# Mutating a helical minibinder against bis(5'-adenosyl)-triphosphatase

The target was a fungal bis(5'-adenosyl)-triphosphatase, an enzyme that cleaves dinucleoside polyphosphates.

Target sequence: MAAGAQVLKRPVYFGSFLVTSQVFYSTAYSFALVNLKPLLPGHVLVCPNRVVPRLKDLSTDEVTDLFLTVQKVSKVTEKIYKADSLNIAMQDGIAAGQSVPHVHIHIIPRHFQDLPQEDQIYTMLESQDGDLGRNYLEAQHPAVTENGARPKFPTVHPDAERKPRSEETMAEEAKWLAGCMGEGEEGKGRL

The binder was a 64-residue miniprotein that began as: NISKMTKKEKEAAKKIIREQLEELFEIKEELKESGDSEENRELIREVVEAMWALMDMLRELEQQ

Structure prediction before any mutation:
Amino acid sequence: MAAGAQVLKRPVYFGSFLVTSQVFYSTAYSFALVNLKPLLPGHVLVCPNRVVPRLKDLSTDEVTDLFLTVQKVSKVTEKIYKADSLNIAMQDGIAAGQSVPHVHIHIIPRHFQDLPQEDQIYTMLESQDGDLGRNYLEAQHPAVTENGARPKFPTVHPDAERKPRSEETMAEEAKWLAGCMGEGEEGKGRL
Amino acid sequence: NISKMTKKEKEAAKKIIREQLEELFEIKEELKESGDSEENRELIREVVEAMWALMDMLRELEQQ
């Protein structure tokens, strides 16, 4: 498969959650997707194609491809979001706060003074807003909140930008990033 | 087992699993708020292990 802007047509899952419309880059072993509830602009994920819970469960080929994909996506997102730096993070295992049993690596563009404290991003990843499993469950299955249980997912930061993004918004960003992946790789693209 | 379930049975099971996951998310947050103790850490581990098991079951039901 040629690397770049191609998006697989068959269903792509992040854990148990269908995310095909969010995918903007694929390889033989990995995919990259826009985030349902980005903590900062440009917050994306990179995952192996195989749904496995831990980094140690990946084959050599899978782990090699995964981290090469991370490098490639990082270069593109840093450039197009005009980031000064990146956070590249993985929560590998229950004790690290991994809420979806599928290896995923966060790539988060950073700018000087984008947060009150530089390390606040780690608290945000551990917060309810950073809980990918909870966010996907609620966004894709709204009937869960009809159970008579009061929703207990109020954000401590009641900003409208902390709501899960619509599928249309995510698909639009994914399409845009897919184009950028082609340009970053070959220097060719929209022009 | 899952391969023998009807589509309607699979959807009912998924609904129950999602409800259980919501309850476990609530319990996890309550435990995190009650302070850092070895007992709380062990309870959080047990809750998260149950959540992972339920998410695996949900994945199997989504794929078949």

The site combined a helical stretch of the target, including Gly133, Arg134 and Leu137, with a surface formed by Ile94 and the loops around Ser16, Pro53 and Pro101. The binder's first helix lay against the former and its second helix mostly against the latter.

Nothing here was measured: the structures were predicted, and every outcome was inferred from them. Each round mutated the best design so far, called the parent sequence, and was compared with it.

## Round 1: histidine in place of Glu62

Glu62, near the end of the binder's second helix, only grazed the target's Tyr13, Ser16 and His141. With histidine there, the design scored about level with the parent sequence and was not kept. The ring rested against Tyr13 and Ser16 and hydrogen-bonded to the Ser16 backbone, but these contacts brought no evident advantage.

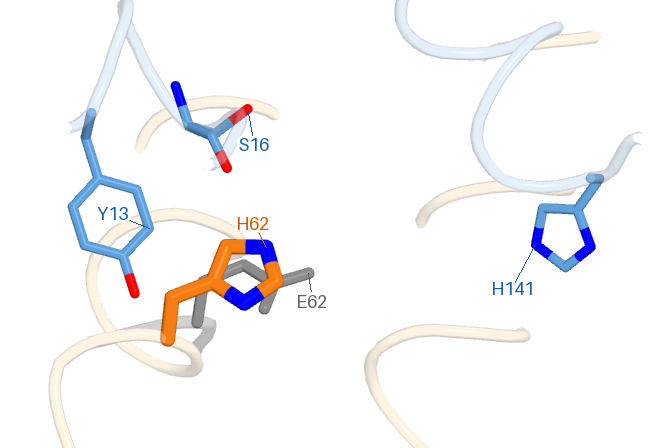
Histidine (orange) in place of Glu62 (gray), with target residues Tyr13, Ser16 and His141 in blue. Each close-up shows one of several predicted models, with close polar atoms joined by dashes; the text goes by what most predictions agree on, which may be fewer bonds.

## Round 2: methionine in place of Asp56, tyrosine in place of Arg59

On the second helix, Asp56 brushed the target's Pro101, while Arg59 lay against its Gly15, Ser16 and Val51. The double mutant outperformed the parent sequence in silico and replaced it.

Met56 packed against target Pro53 and Pro101, and Tyr59 against Ser16 and Val51. Uncharged side chains may have suited these largely nonpolar loops better, though neither mutation was tested alone.

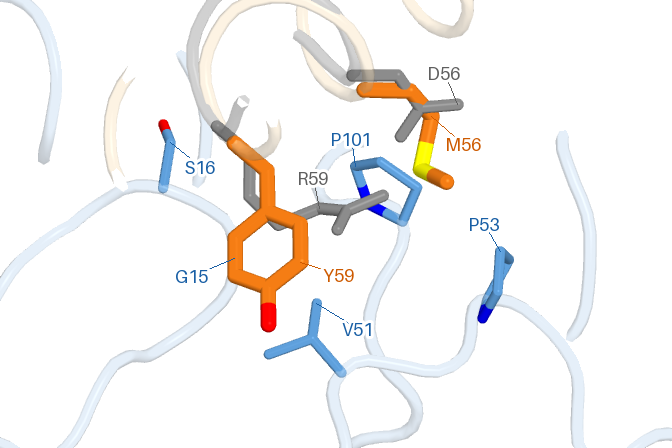
Methionine in place of Asp56 and tyrosine in place of Arg59, with target Gly15, Ser16, Val51, Pro53 and Pro101.

## Round 3: tyrosine in place of Arg45

Arg45, earlier in the second helix, had no lasting contact with the target. Tyrosine was superior by the score and was carried forward.

Its ring settled on target Ile94, plausibly covering exposed hydrophobic surface. The pose also shifted: binder Leu21 met target Leu137, Tyr59 reached target Tyr13, and Glu22 traded a salt bridge with target Arg134 for a hydrogen bond to His141. Binder Arg18 lost its own bond to His141 and its packing on Leu137. The gain may therefore have reflected more than one contact.

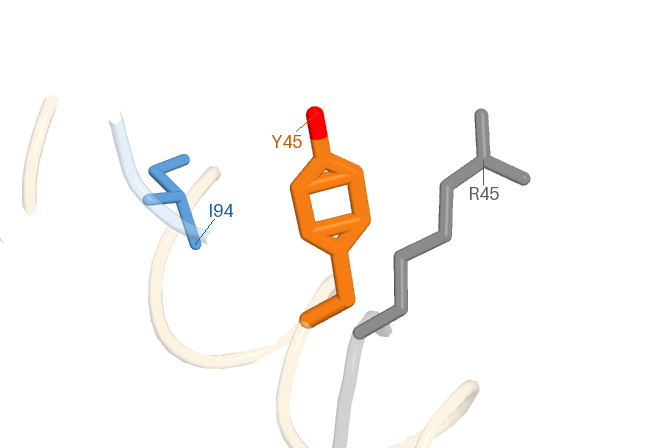
Tyrosine in place of Arg45, beside target Ile94.

## Round 4: isoleucine in place of Leu21

Leu21, on the first helix, leaned on the target's Leu137. Its isomer made little difference to the score, so leucine stayed. Ile21 touched the same residue, suggesting that either shape served, and added packing by binder Phe25 and Trp52 did not separate the designs.

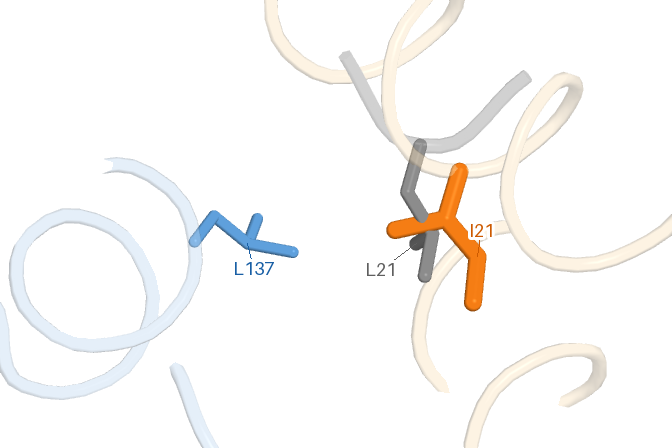
Isoleucine in place of Leu21, beside target Leu137.

## Round 5: tyrosine in place of Leu58

Leu58 sat on the second helix against the target's Ser16. The tyrosine variant roughly tied in silico and was set aside. Tyr58 still met Ser16, and binder Glu22 and Phe25 reached target Phe153, but binder Tyr59 lost target Gly15 and Ser16. Gains and losses may have cancelled.

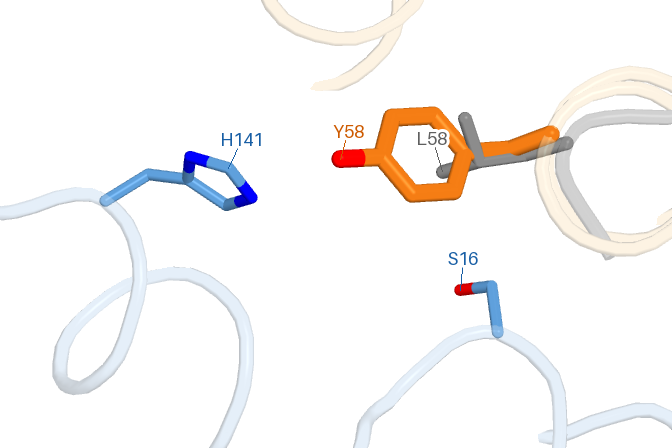
Tyrosine in place of Leu58, with target Ser16 and His141.

## Round 6: phenylalanine in place of Glu62

By now the binder's Glu62 rested against the target's Tyr13. Phenylalanine was far inferior by the score and was dropped. The complex could no longer be modelled with confidence, leaving no reliable contacts to explain why. Histidine had been tolerated in an earlier parent sequence, so lost polarity was a likelier cause than the presence of a ring.

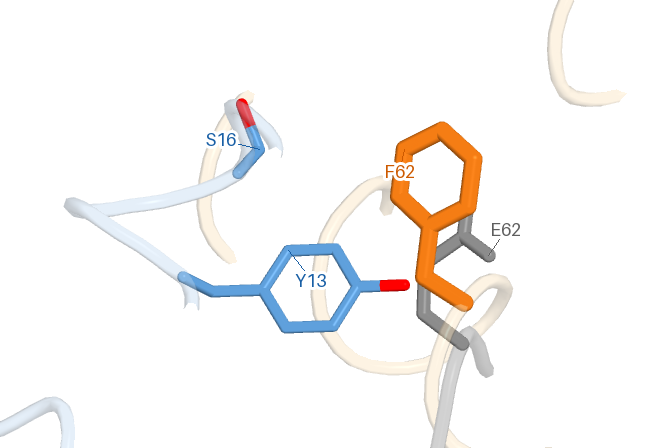
Phenylalanine in place of Glu62, with target Tyr13 and Ser16.

## Round 7: isoleucine in place of Arg18

Arg18, on the first helix, had only a glancing contact with the target's His141. Isoleucine outperformed it in silico and entered the parent sequence. Ile18 packed against target Leu137 and His141, while binder Phe25 gained contact with Gly133 and Leu137. A compact hydrophobic group probably fitted this patch better than a long, charged one.

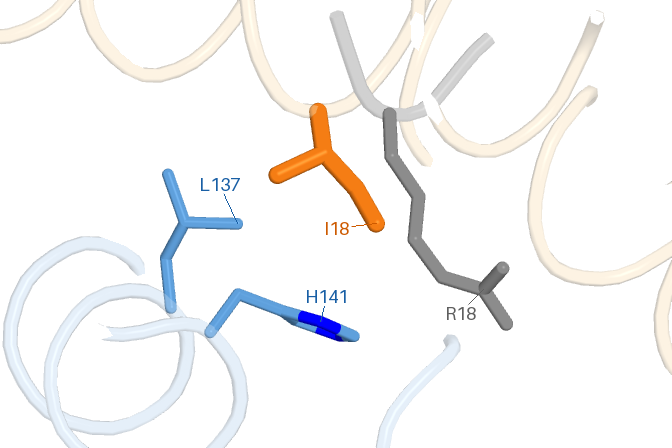
Isoleucine in place of Arg18, with target Leu137 and His141.

## Round 8: phenylalanine in place of Ile18

The newly installed Ile18 lay against the target's Leu137 and His141. With phenylalanine the design underperformed in silico, and isoleucine was retained. The ring touched the same residues, so contacts alone did not explain the loss; its bulk or flat shape may have fitted less well.

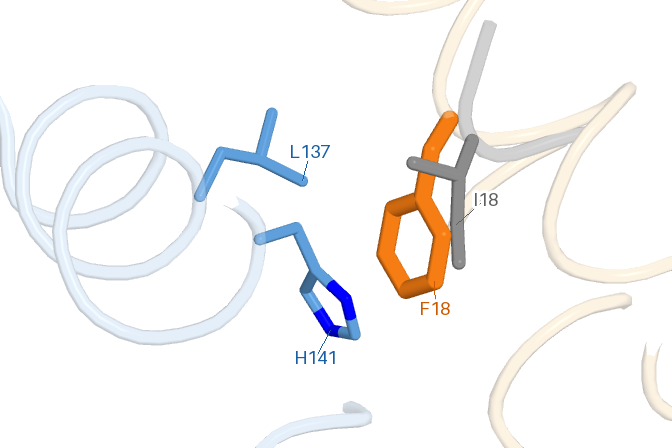
Phenylalanine in place of Ile18, with target Leu137 and His141.

## Round 9: alanine in place of Glu23

Glu23, on the first helix, made no consistent contact with the target. The score hardly moved with alanine, which was not adopted. Ala23 found no partner either, as expected for a position outside the interface.

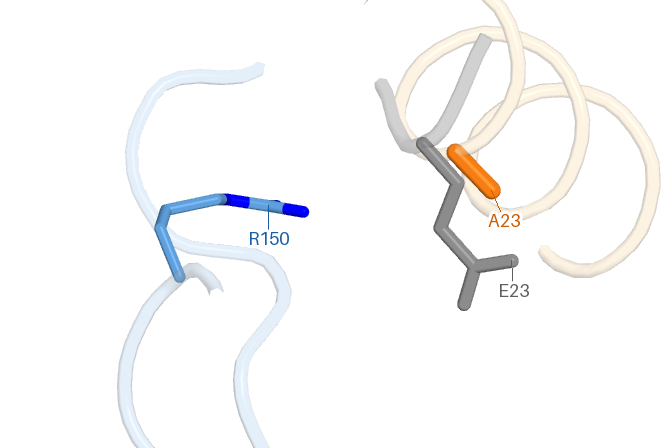
Alanine in place of Glu23, with target Arg150.

## Round 10: methionine in place of Leu21, isoleucine in place of Phe25 and Glu30, phenylalanine in place of Tyr59

On the first helix, Leu21 touched target Leu137, Phe25 covered target Gly133, Arg134 and Leu137, and Glu30 had no regular partner. On the second, Tyr59 met target Tyr13, Gly15, Ser16 and Val51. Together the mutations performed about like the parent sequence in silico, and none was kept.

Met21 and Phe59 preserved their predecessors' contacts, Ile25 lost Gly133, and Ile30 remained unengaged. Binder Met55 also reached target Phe17. The hydroxyl of Tyr59 seemed dispensable, although opposing effects could have been hidden in the group.

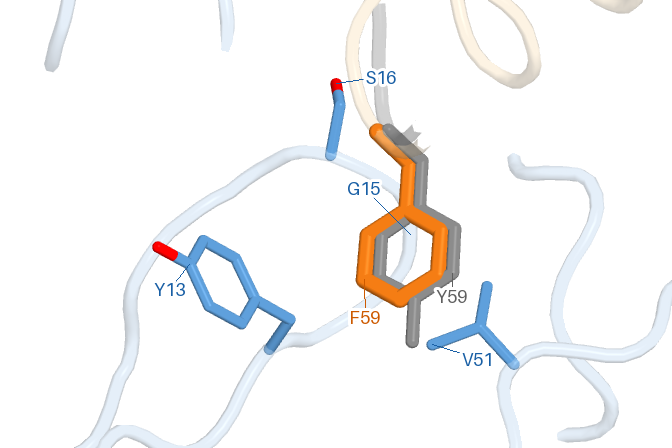
Phenylalanine in place of Tyr59, with target Tyr13, Gly15, Ser16 and Val51.

## Round 11: phenylalanine in place of Lys32 and Tyr45, tryptophan in place of Glu33, leucine in place of Glu62

On the first helix, Lys32 skimmed target Glu126, and Glu33 skimmed target Phe153 and Thr155. On the second, Tyr45 covered target Ile94 and Ala95, and Glu62 met target Tyr13. This combination was inferior by the score and was discarded.

Phe32 had no stable contact, Trp33 reached target His157, Phe45 kept the tyrosine's partners, and Leu62 touched target Tyr13 and Ser16. Extra hydrophobic contact was evidently not enough, but no single mutation could be blamed.

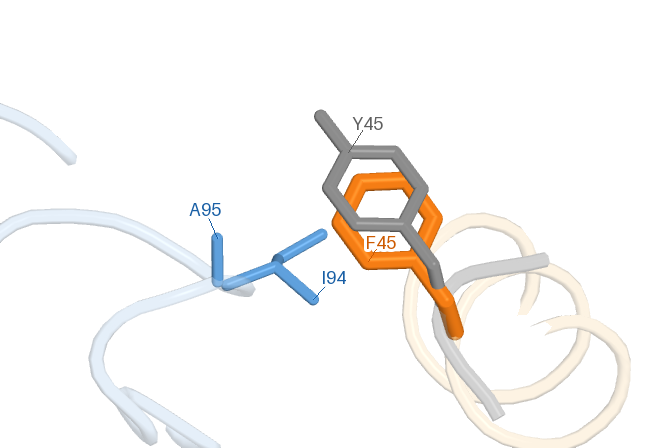
Phenylalanine in place of Tyr45, with target Ile94 and Ala95.

## Round 12: alanine in place of Glu22, arginine in place of Ile27, glutamine in place of Met55, histidine in place of Glu62

On the first helix, Glu22 lightly touched target Leu137 and His141, and Ile27 had no persistent partner. On the second, Met55 lay against target Pro101 and Gly133, and Glu62 against target Tyr13. The variant proved superior by the score and became the parent sequence.

Gln55 kept Pro101 and hydrogen-bonded to the backbone of target Ser99. His62 packed against target Tyr13 and Ser16 and bonded to the latter's backbone. Ala22 only grazed the target, and Arg27 stayed unengaged.

Loops often leave backbone groups free for polar partners, so the new bonds may have helped. Yet His62 alone had been neutral in round 1, and the credit belonged to the set.

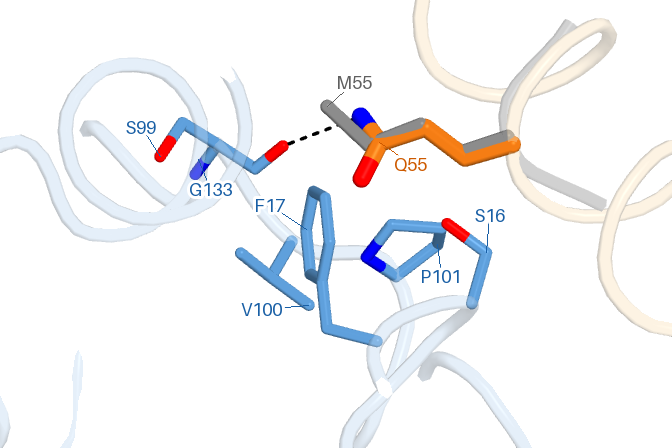
Glutamine in place of Met55, with target Ser16, Phe17, Ser99, Val100, Pro101 and Gly133.

## Round 13: alanine in place of Glu60

Glu60, on the second helix, did not engage the target. Alanine left the score essentially unchanged and was not retained. It made no contact either, so the interface probably had little to gain or lose.

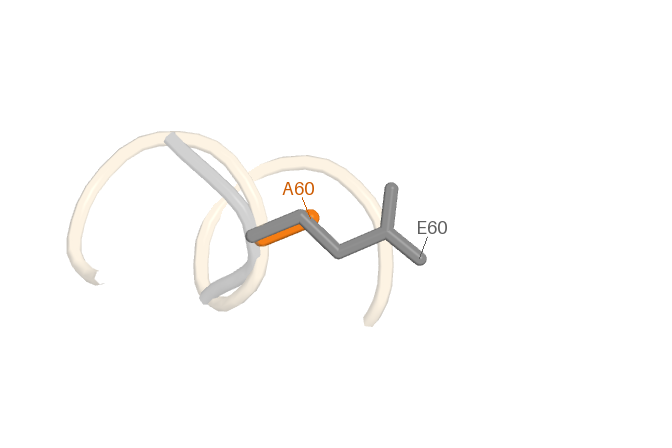
Alanine in place of Glu60, with no target residue near enough to draw.

## Round 14: lysine in place of Glu19, leucine in place of Lys28, Tyr45 and Tyr59

On the first helix, Glu19 had no settled contact, while Lys28 formed a salt bridge with target Asp131. Tyr45 covered target Ile94 and Ala95, and Tyr59 met target Tyr13, Gly15, Ser16 and Val51. The mutant underperformed by a wide margin in silico, and the parent sequence stood.

Lys19 reached target Val144, but Leu28 lost the salt bridge, Leu45 lost Ala95 and Leu59 lost Gly15. Removing a charge pair while shrinking both aromatic side chains plausibly caused the drop, though their shares could not be separated.

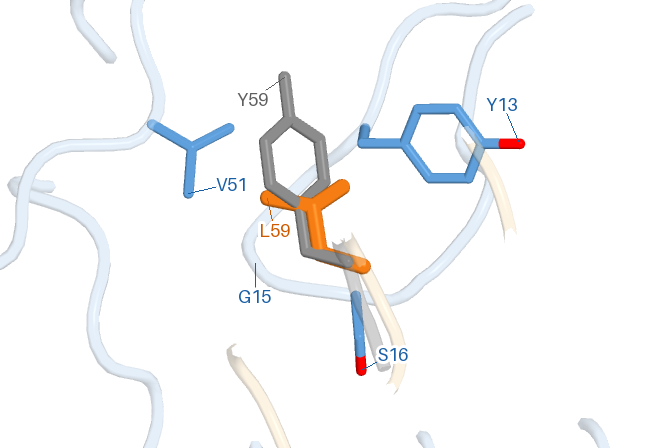
Leucine in place of Tyr59, with target Tyr13, Gly15, Ser16 and Val51.

## Round 15: alanine in place of Glu23

This mutation recurred in the updated parent sequence, where binder Glu23 still lacked a target partner. Again the designs were about even by the score, and glutamate stayed. Ala23 remained outside the interface, which likely explained the tie.

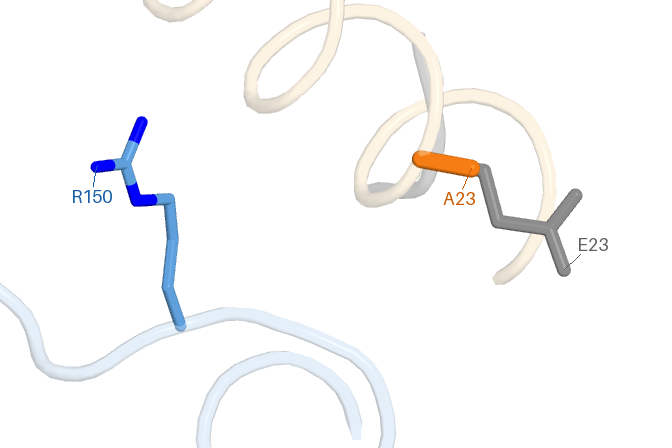
Alanine in place of Glu23, shown with target Arg150.

## Round 16: glutamine in place of Glu26

Glu26, on the first helix, just reached the target's Phe153. Its neutral counterpart performed comparably in silico and was passed over. Gln26 held no lasting contact, suggesting that neither the charge nor that light touch mattered much.

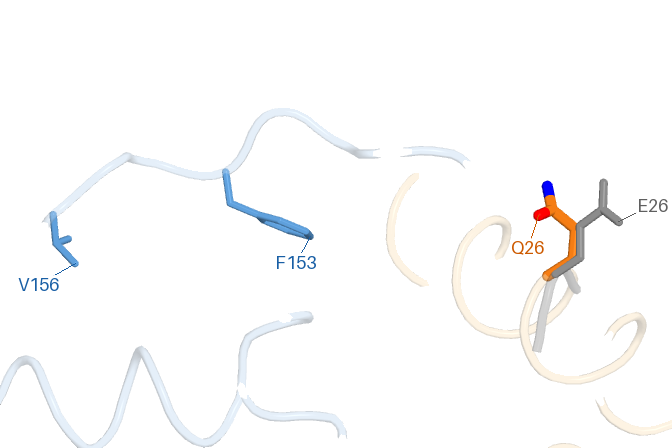
Glutamine in place of Glu26, with target Phe153 and Val156.

## Round 17: alanine in place of Glu29, lysine in place of Glu49

Glu29, on the first helix, sat near the like charge of target Asp131, and Glu49, on the second, lay against target Ile94. By the score the pair was neither superior nor inferior, and it was not carried forward.

Ala29 removed the apparent repulsion and touched target Pro154, while Lys49 kept Ile94. The repulsion may have been mild, or the mutations may have offset each other.

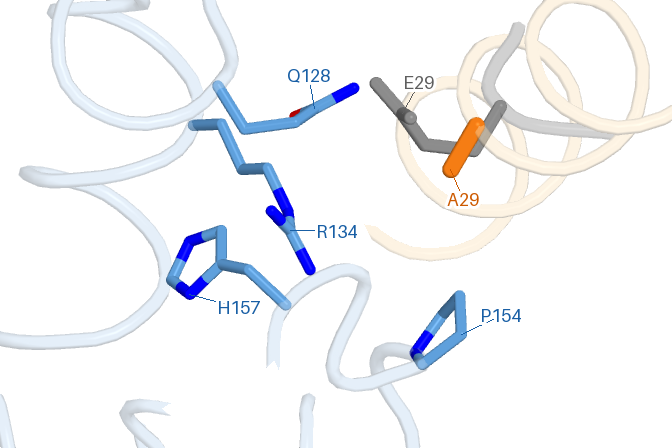
Alanine in place of Glu29, with target Gln128, Arg134, Pro154 and His157.

## Round 18: isoleucine in place of Glu23

Binder Glu23 remained without a steady partner on the target. Isoleucine roughly matched it in silico, leaving the parent sequence unchanged. Like alanine, the larger hydrophobic side chain apparently found nothing to pack against.

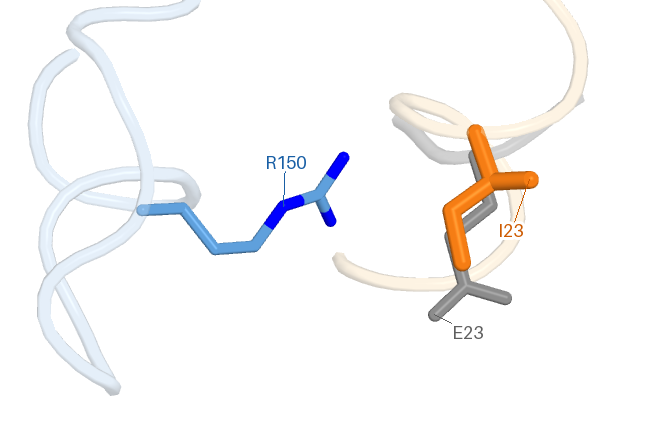
Isoleucine in place of Glu23, with target Arg150.

## The resulting design

The best design overall came from round 12 and was far superior to the start by the score, with a confidently predicted interface. It carried the new residues Ile18, Ala22, Arg27, Tyr45, Gln55, Met56, Tyr59 and His62.

Final sequence: NISKMTKKEKEAAKKIIIEQLAELFERKEELKESGDSEENRELIYEVVEAMWALQMMLYELHQQ

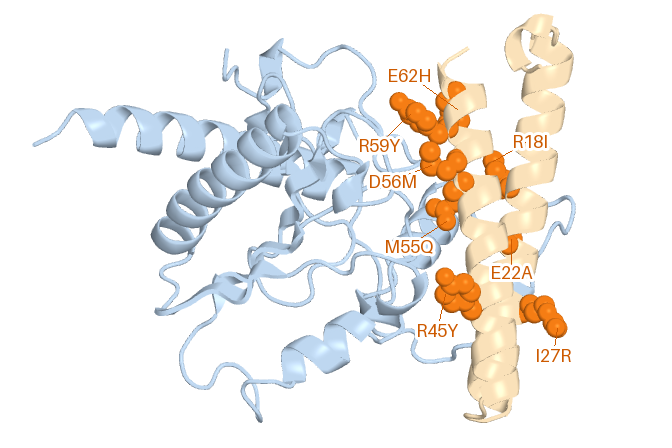
The whole final complex, with the target pale blue, the binder pale orange and side chains that differ from the start as orange spheres.

## What the predictions favored

On the binder's first helix, the predictions favored hydrophobic side chains along the target's Gly133 to His141 stretch. Isoleucine beat both arginine and phenylalanine at position 18, leucine or isoleucine served at 21, and Phe25 spanned target Gly133, Arg134, Leu137 and Phe153. Lys28 supplied a positive charge opposite target Asp131, although its value was never isolated.

On the second helix, they favored tyrosine at 45, joining Val48 and Glu49 around target Ile94. Trp52, never mutated, nestled among target Pro53, Ile94 and Pro101 and bonded to the Gln98 backbone. Met56 covered target Pro101, while Leu58 and an aromatic ring at 59 met the target's Ser16 loop. Polar Gln55 and His62 bonded to loop backbone. The gains involving positions 55, 56, 59 and 62 all came in combinations.

The predictions argued against phenylalanine at 18 and especially at 62, and against replacing Lys28 and both interface tyrosines with leucine together. Mutations at peripheral positions 23, 26 and 60 offered no computed benefit.